# Mutating a nanobody against a RelE/ParE family toxin

The target is a RelE/ParE family toxin from a type II toxin-antitoxin system of Micromonosporaceae, or possibly one domain of it. The site is largely helical, with some strand and loop alongside.

Target sequence: MTKEWQFYEAPGGGSPVQKAIGKYQLTTAELARLYVVMNRVAEGRTRPGDVKALRDGVLEVRVRIGSRNFRLAYAELDGGLVLLGLHFFHKQRQVEDRHIDTAADRLKDWLSRHGA

Starting nanobody (VHH): QVQLQESGGGLVQPGGSLRLSCAASGFTSRFIFLRWYRQAPGEEREFVAFIDRFGVSANYADSVKGRFTISRDNGKNTLYLQMNSLKPEDTAVYFCVAEDPNERNSWGQGTQVTVSS

Numbering runs sequentially along each chain, without an antibody scheme. Every structure and outcome here comes from computer prediction, not from an assay. Each mutant is built on the best nanobody so far, called the reference, and compared with it.

## 1. A58T

The starting design has no reliable docked position, so the contacts of its CDR2 residue Ala58 are unknown. Where does A58T stand against it in predicted binding?

It comes out ahead and becomes the reference. Thr58 makes no consistent contact with the target, so the interface offers no direct explanation. A β-branched side chain may help steady the nanobody's own backbone.

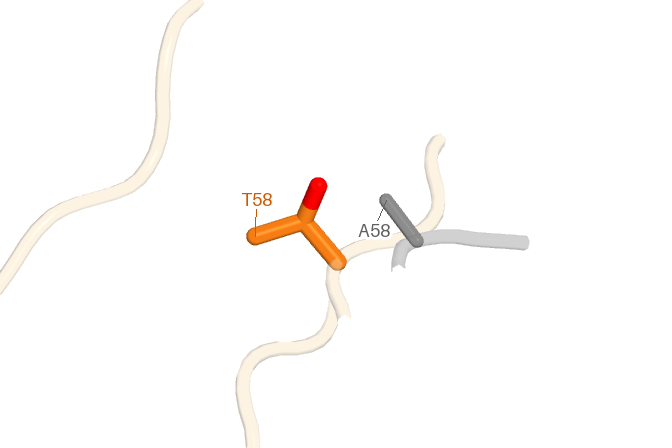
A58T, with the old side chain gray and the new one orange; target residues, blue in these close-ups, are too distant to appear here. Here and below, any dashes link polar atoms that lie close in one sampled model; the text follows the consensus of the predictions, so the two can differ.

## 2. S29F

Ser29 in CDR1 just brushes target Thr2 and Asn39. Does S29F make the modelled binder stick better?

No, predicted binding is far worse, and the mutant cannot be placed with confidence. A large ring may be hard to accommodate at this polar edge of the site.

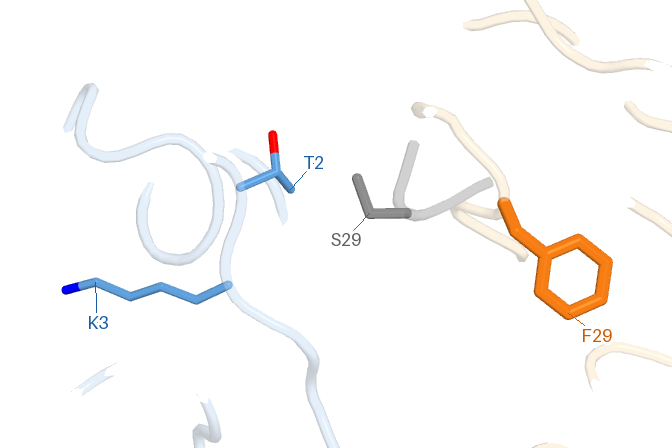
S29F laid onto the reference pose, with target Thr2 and Lys3.

## 3. V56I

Val56 in CDR2 rests against target Gln18 and Ile21. How does V56I change predicted affinity?

It probably lowers it. Ile56 meets the same two residues, so its extra carbon finds no new partner. The contacts alone do not explain the decline.

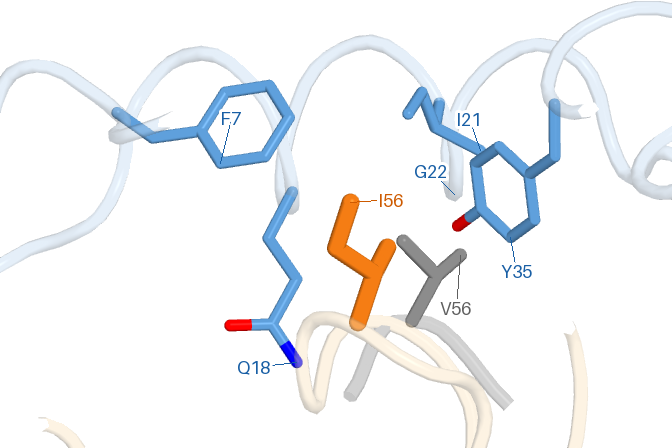
V56I with target Phe7, Gln18, Ile21, Gly22 and Tyr35.

## 4. D52E

Asp52 in CDR2 lies against target Tyr35 and forms a hydrogen bond with it. Is D52E predicted to be beneficial, detrimental or neutral?

Strongly detrimental, and no dependable binding mode remains. Glutamate keeps the charge but adds a methylene, which suggests that the hydrogen bond needs the carboxylate at aspartate's shorter reach.

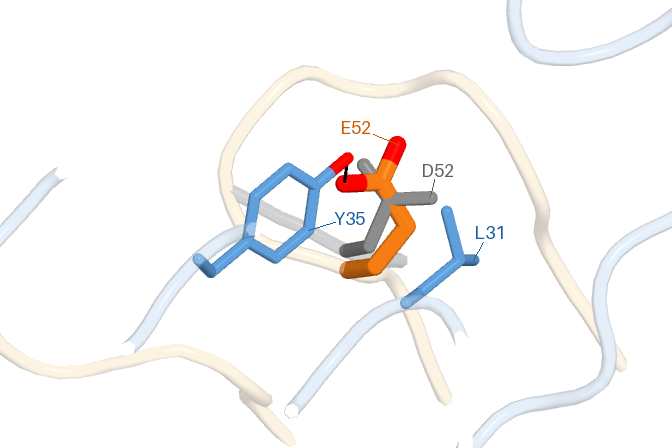
D52E with target Leu31 and Tyr35.

## 5. R30P

Arg30 in CDR1 leans on target Glu43, and its backbone hydrogen-bonds to target Asn39. True or false: R30P favors binding in the prediction.

False; it is predicted to disfavor binding heavily, and the docking becomes uncertain. Proline has no backbone NH, restricts the loop's shape and removes a positive charge beside a target glutamate. Any of these could contribute.

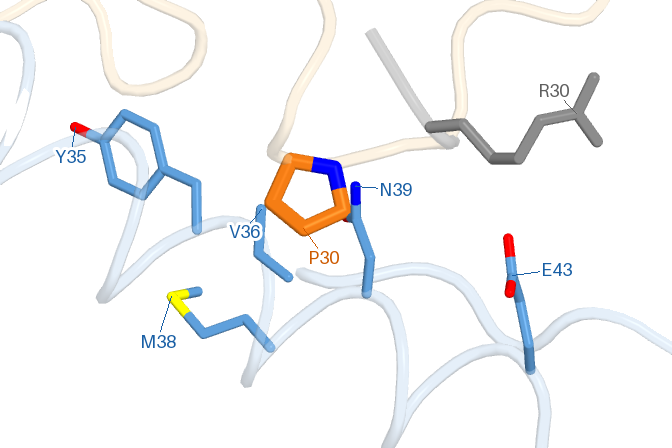
R30P laid onto the reference pose, with target Tyr35, Asn39 and Glu43 among the residues drawn.

## 6. F50H

Phe50 in CDR2 grazes target Thr28. What would you expect from F50H?

Expect weaker binding. His50 keeps no lasting contact with the target. Its smaller, more polar ring may be a poor substitute for phenylalanine beside the threonine or within the nanobody's own surface.

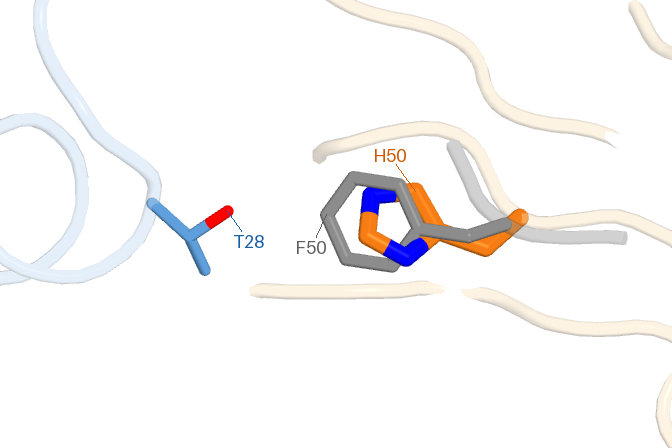
F50H with target Thr28.

## 7. D52K

D52K again replaces the aspartate that touches and hydrogen-bonds to target Tyr35. Where does this mutant stand in predicted binding?

Far behind the reference, without a trustworthy pose. Lysine is longer, reverses the charge and cannot accept a hydrogen bond. Since glutamate fares badly too, charge alone is unlikely to be the issue, and a short acceptor seems to suit this position.

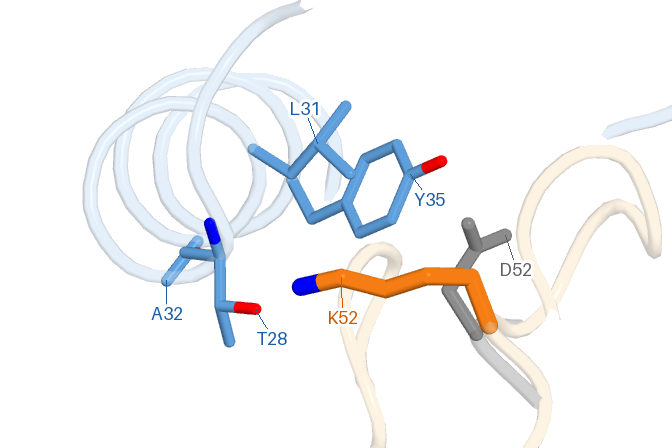
D52K laid onto the reference pose, with target Thr28, Leu31, Ala32 and Tyr35.

## 8. I32T and F54W

Ile32 in CDR1 sits against target Ala32 and Tyr35, while Phe54 in CDR2 nestles among target Trp5, Phe7, Tyr35 and Met38. Do I32T and F54W together make the modelled binder stick better?

No, predicted binding is much worse, and the complex is no longer confidently defined. Threonine brings a hydroxyl to a hydrophobic contact, and tryptophan may overfill the aromatic patch. With both changed at once, neither can be singled out.

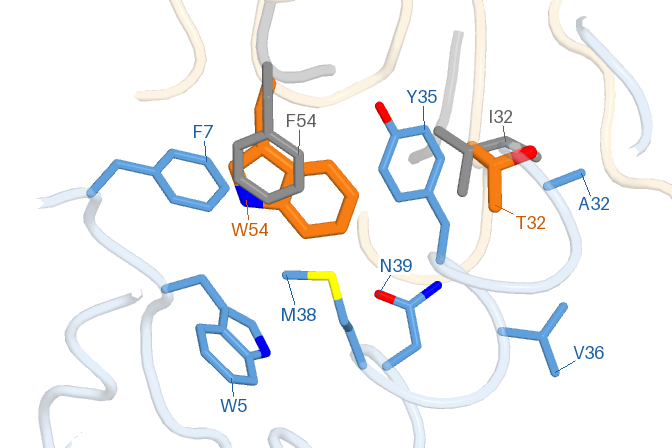
I32T and F54W with target residues including Trp5, Phe7, Ala32, Tyr35 and Met38.

## 9. S57K

Ser57 in CDR2 makes only glancing contact with target Leu31. How does S57K change predicted affinity?

It probably raises it, and the mutant becomes the reference. Lys57 now lies along Leu31, while binder Asp52 gains contact with that leucine and binder Arg53 with target Tyr35. No salt bridge appears, so the gain likely comes from lysine's long hydrocarbon stem and a closer seating of CDR2.

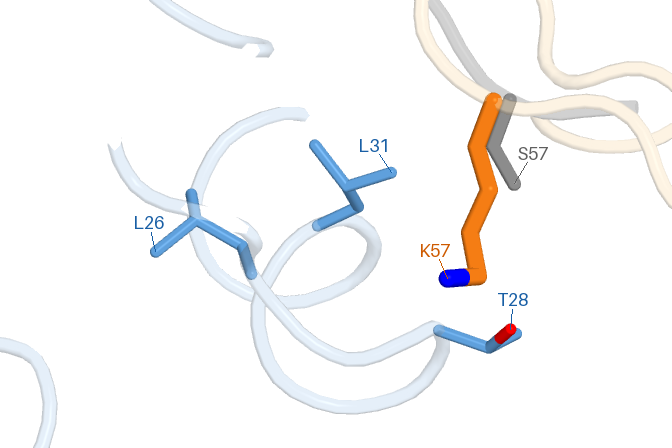
S57K with target Leu26, Thr28 and Leu31.

## 10. S29F

With Lys57 in place, binder Ser29 lightly touches target Thr2, Asn39 and Glu43. Is S29F predicted to be beneficial, detrimental or neutral in this setting?

Strongly detrimental. Phe29 only skims Asn39, and binder Asp52 loses its contact with target Leu31. The ring gains little locally and may shift the nanobody enough to loosen CDR2.

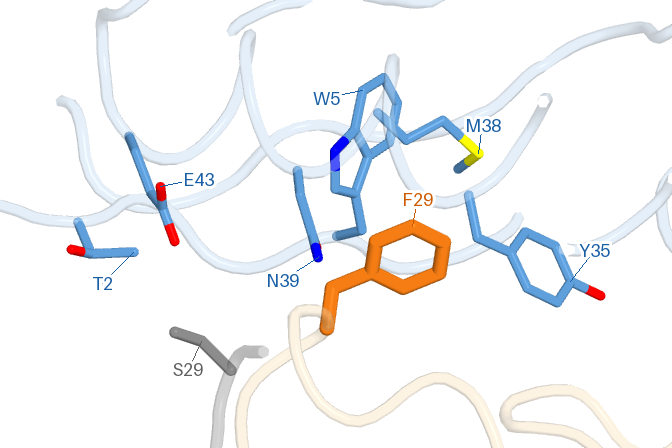
S29F with target residues including Thr2, Asn39 and Glu43.

## 11. P101G

Pro101 in CDR3 presses against target Val36. True or false: P101G favors binding in the prediction.

True, and this mutant is the new reference. Gly101 hardly reaches Val36, so added contact at this position cannot be the reason. One possibility is that a more flexible CDR3 lets the other loops settle better.

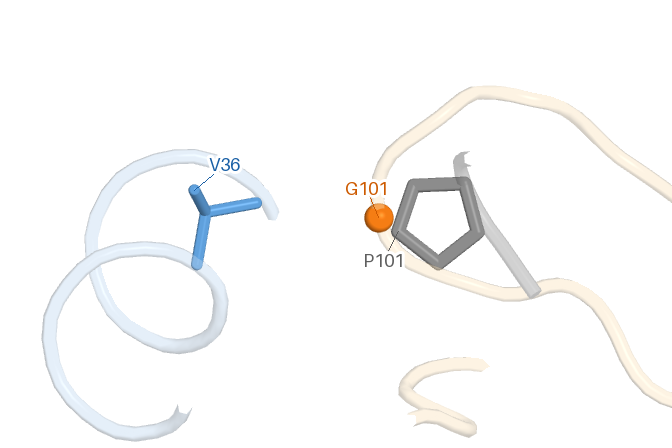
P101G with target Val36.

## 12. S29F

In the reference carrying Gly101, Ser29 is in faint contact with target Thr2 and Asn39. What would you expect from S29F now?

Expect weaker binding, though the drop is smaller than before. Phe29 does settle against target Thr2 and Glu43, but binder Phe33 loses its hold on target Leu31. Across three backgrounds, bulk at this edge seems to cost more in overall fit than it returns.

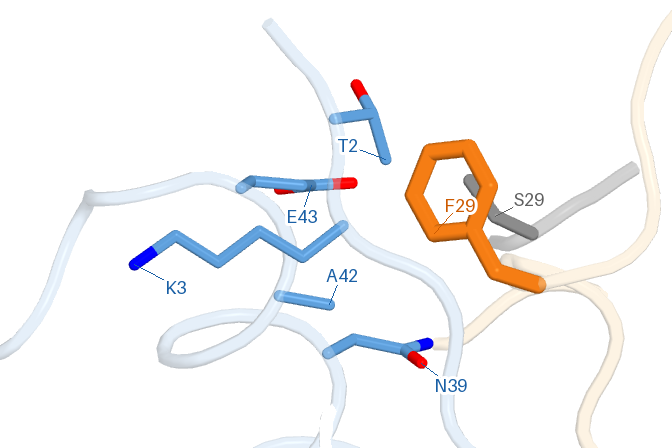
S29F with target Thr2, Lys3, Asn39, Ala42 and Glu43.

## 13. F31I and G55S

Phe31 in CDR1 has no regular partner on the target, and Gly55 in CDR2 makes a backbone hydrogen bond to target Gln18. Where does the mutant with F31I and G55S stand in predicted binding?

Ahead of the reference, which it replaces. Ile31 likewise stays clear of the target, and Ser55 keeps the backbone bond, so the contacts do not account for the gain. Either mutation might improve a loop's shape, but their effects cannot be separated.

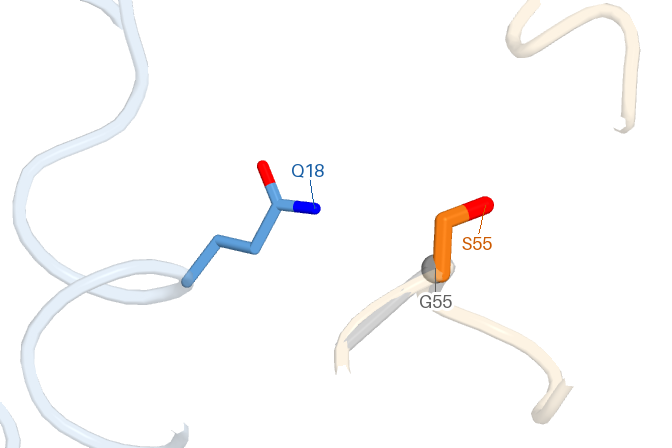
G55S with target Gln18.

## 14. F50W

Binder Phe50 now sits firmly against target Thr28. Does F50W make the modelled binder stick better?

No, predicted binding is worse. Trp50 still meets Thr28, and binder Lys57 gains a hydrogen bond to the backbone of target Leu26. However, binder Phe33 loses target Leu31 and Tyr35. The larger ring may nudge this neighbor out of place.

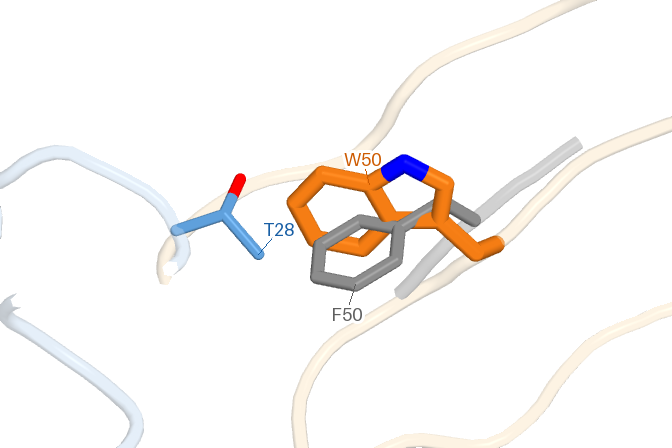
F50W with target Thr28.

## 15. F33G

Phe33 in CDR1 spans target Thr28, Leu31, Ala32 and Tyr35. How does F33G change predicted affinity?

It probably lowers it. Gly33 holds none of those contacts. Others form: binder Val56 reaches target Leu31, binder Lys57 meets target Thr27, and binder Asn59 hydrogen-bonds to target Thr28. They apparently cannot make up for a ring covering the helix face.

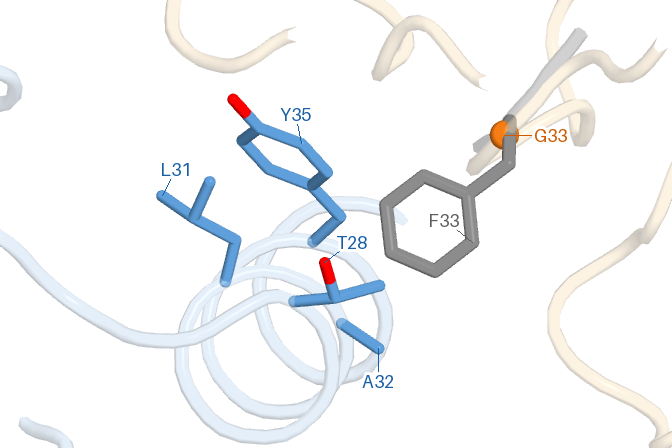
F33G with target Thr28, Leu31, Ala32 and Tyr35.

## 16. F50Y and F54Y

Binder Phe50 rests on target Thr28. Binder Phe54 contacts target Phe7, Tyr35 and Met38, and its backbone hydrogen-bonds to target Gln18. Are F50Y and F54Y together predicted to be beneficial, detrimental or neutral?

Detrimental. Tyr50 adds a hydrogen bond to Thr28, and Tyr54 keeps the old contacts and adds target Trp5. Yet binder Phe33 loses target Tyr35, and binder Arg30 comes near the like charge of target Arg45. Those shifts, or the cost of burying a hydroxyl, may outweigh the gains, but neither mutation is tested alone.

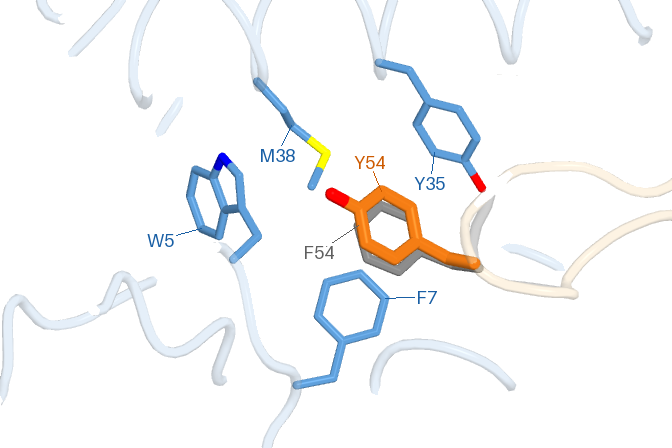
F54Y with target Trp5, Phe7, Tyr35 and Met38.

## 17. V56I

In the present reference, binder Val56 lies against target Ile21. True or false: V56I favors binding in the prediction.

False; predicted binding is about the same, and the reference stays. Ile56 touches target Gln18 as well as Ile21, but binder Phe54 and Ser55 lose their backbone hydrogen bonds to Gln18. The changes may roughly cancel. In neither background does isoleucine improve on valine.

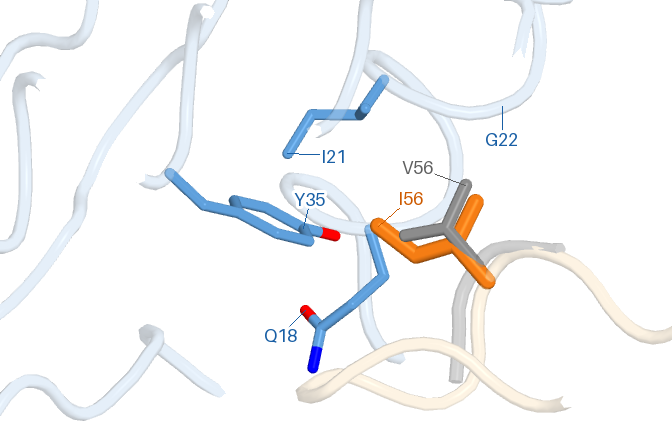
V56I with target Gln18, Ile21, Gly22 and Tyr35.

## What this target wants from a binder

The best design is mutant 13, which carries F31I, G55S, S57K, A58T and P101G. It is predicted to bind far better than the start, with a confidently modelled interface.

Final sequence: QVQLQESGGGLVQPGGSLRLSCAASGFTSRIIFLRWYRQAPGEEREFVAFIDRFSVKTNYADSVKGRFTISRDNGKNTLYLQMNSLKPEDTAVYFCVAEDGNERNSWGQGTQVTVSS

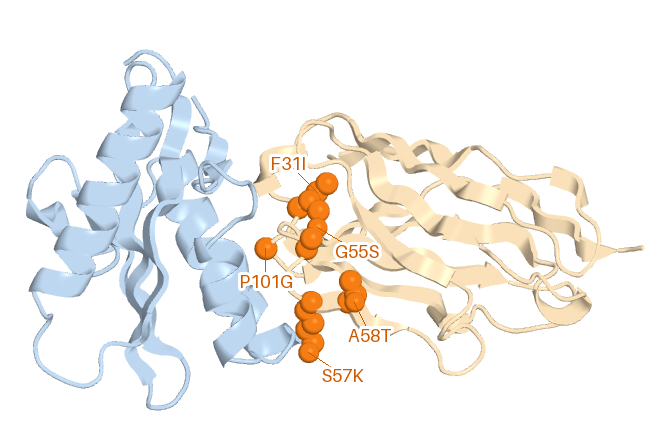
The final complex, with the target pale blue, the binder pale orange and the side chains that differ from the start as orange spheres.

The predictions favor a hydrophobic surface from CDR1 and CDR2 laid over the target helix bearing Leu31 and Tyr35. Binder Phe33 covers both residues along with target Thr28 and Ala32, and binder Ile32 adds to the cover on Ala32 and Tyr35. Binder Phe50 meets Thr28, and the long stem of binder Lys57 lies on Leu31. Nearby, binder Phe54 fits among target Phe7, Tyr35 and Met38, and the compact Val56 meets target Ile21. The evidence for keeping Ile32 and Phe54 comes only from double mutants.

The favored polar contacts look sensitive to geometry. The short binder Asp52 hydrogen-bonds to target Tyr35. Binder Arg30 forms a salt bridge with target Glu43 and a backbone hydrogen bond with target Asn39, while the backbones of binder residues 54 and 55 bond to target Gln18. Thr58, Gly101 and the pair Ile31 and Ser55 are also favored, perhaps through loop shape.

In the binder, the predictions argue against phenylalanine at 29, proline at 30, stripping the ring from 33, histidine or tryptophan at 50, longer side chains at 52, and tyrosines at both 50 and 54. Isoleucine at 56 offers no advantage. A new contact tends not to pay when it comes at the expense of the existing hold on target Leu31 and Tyr35.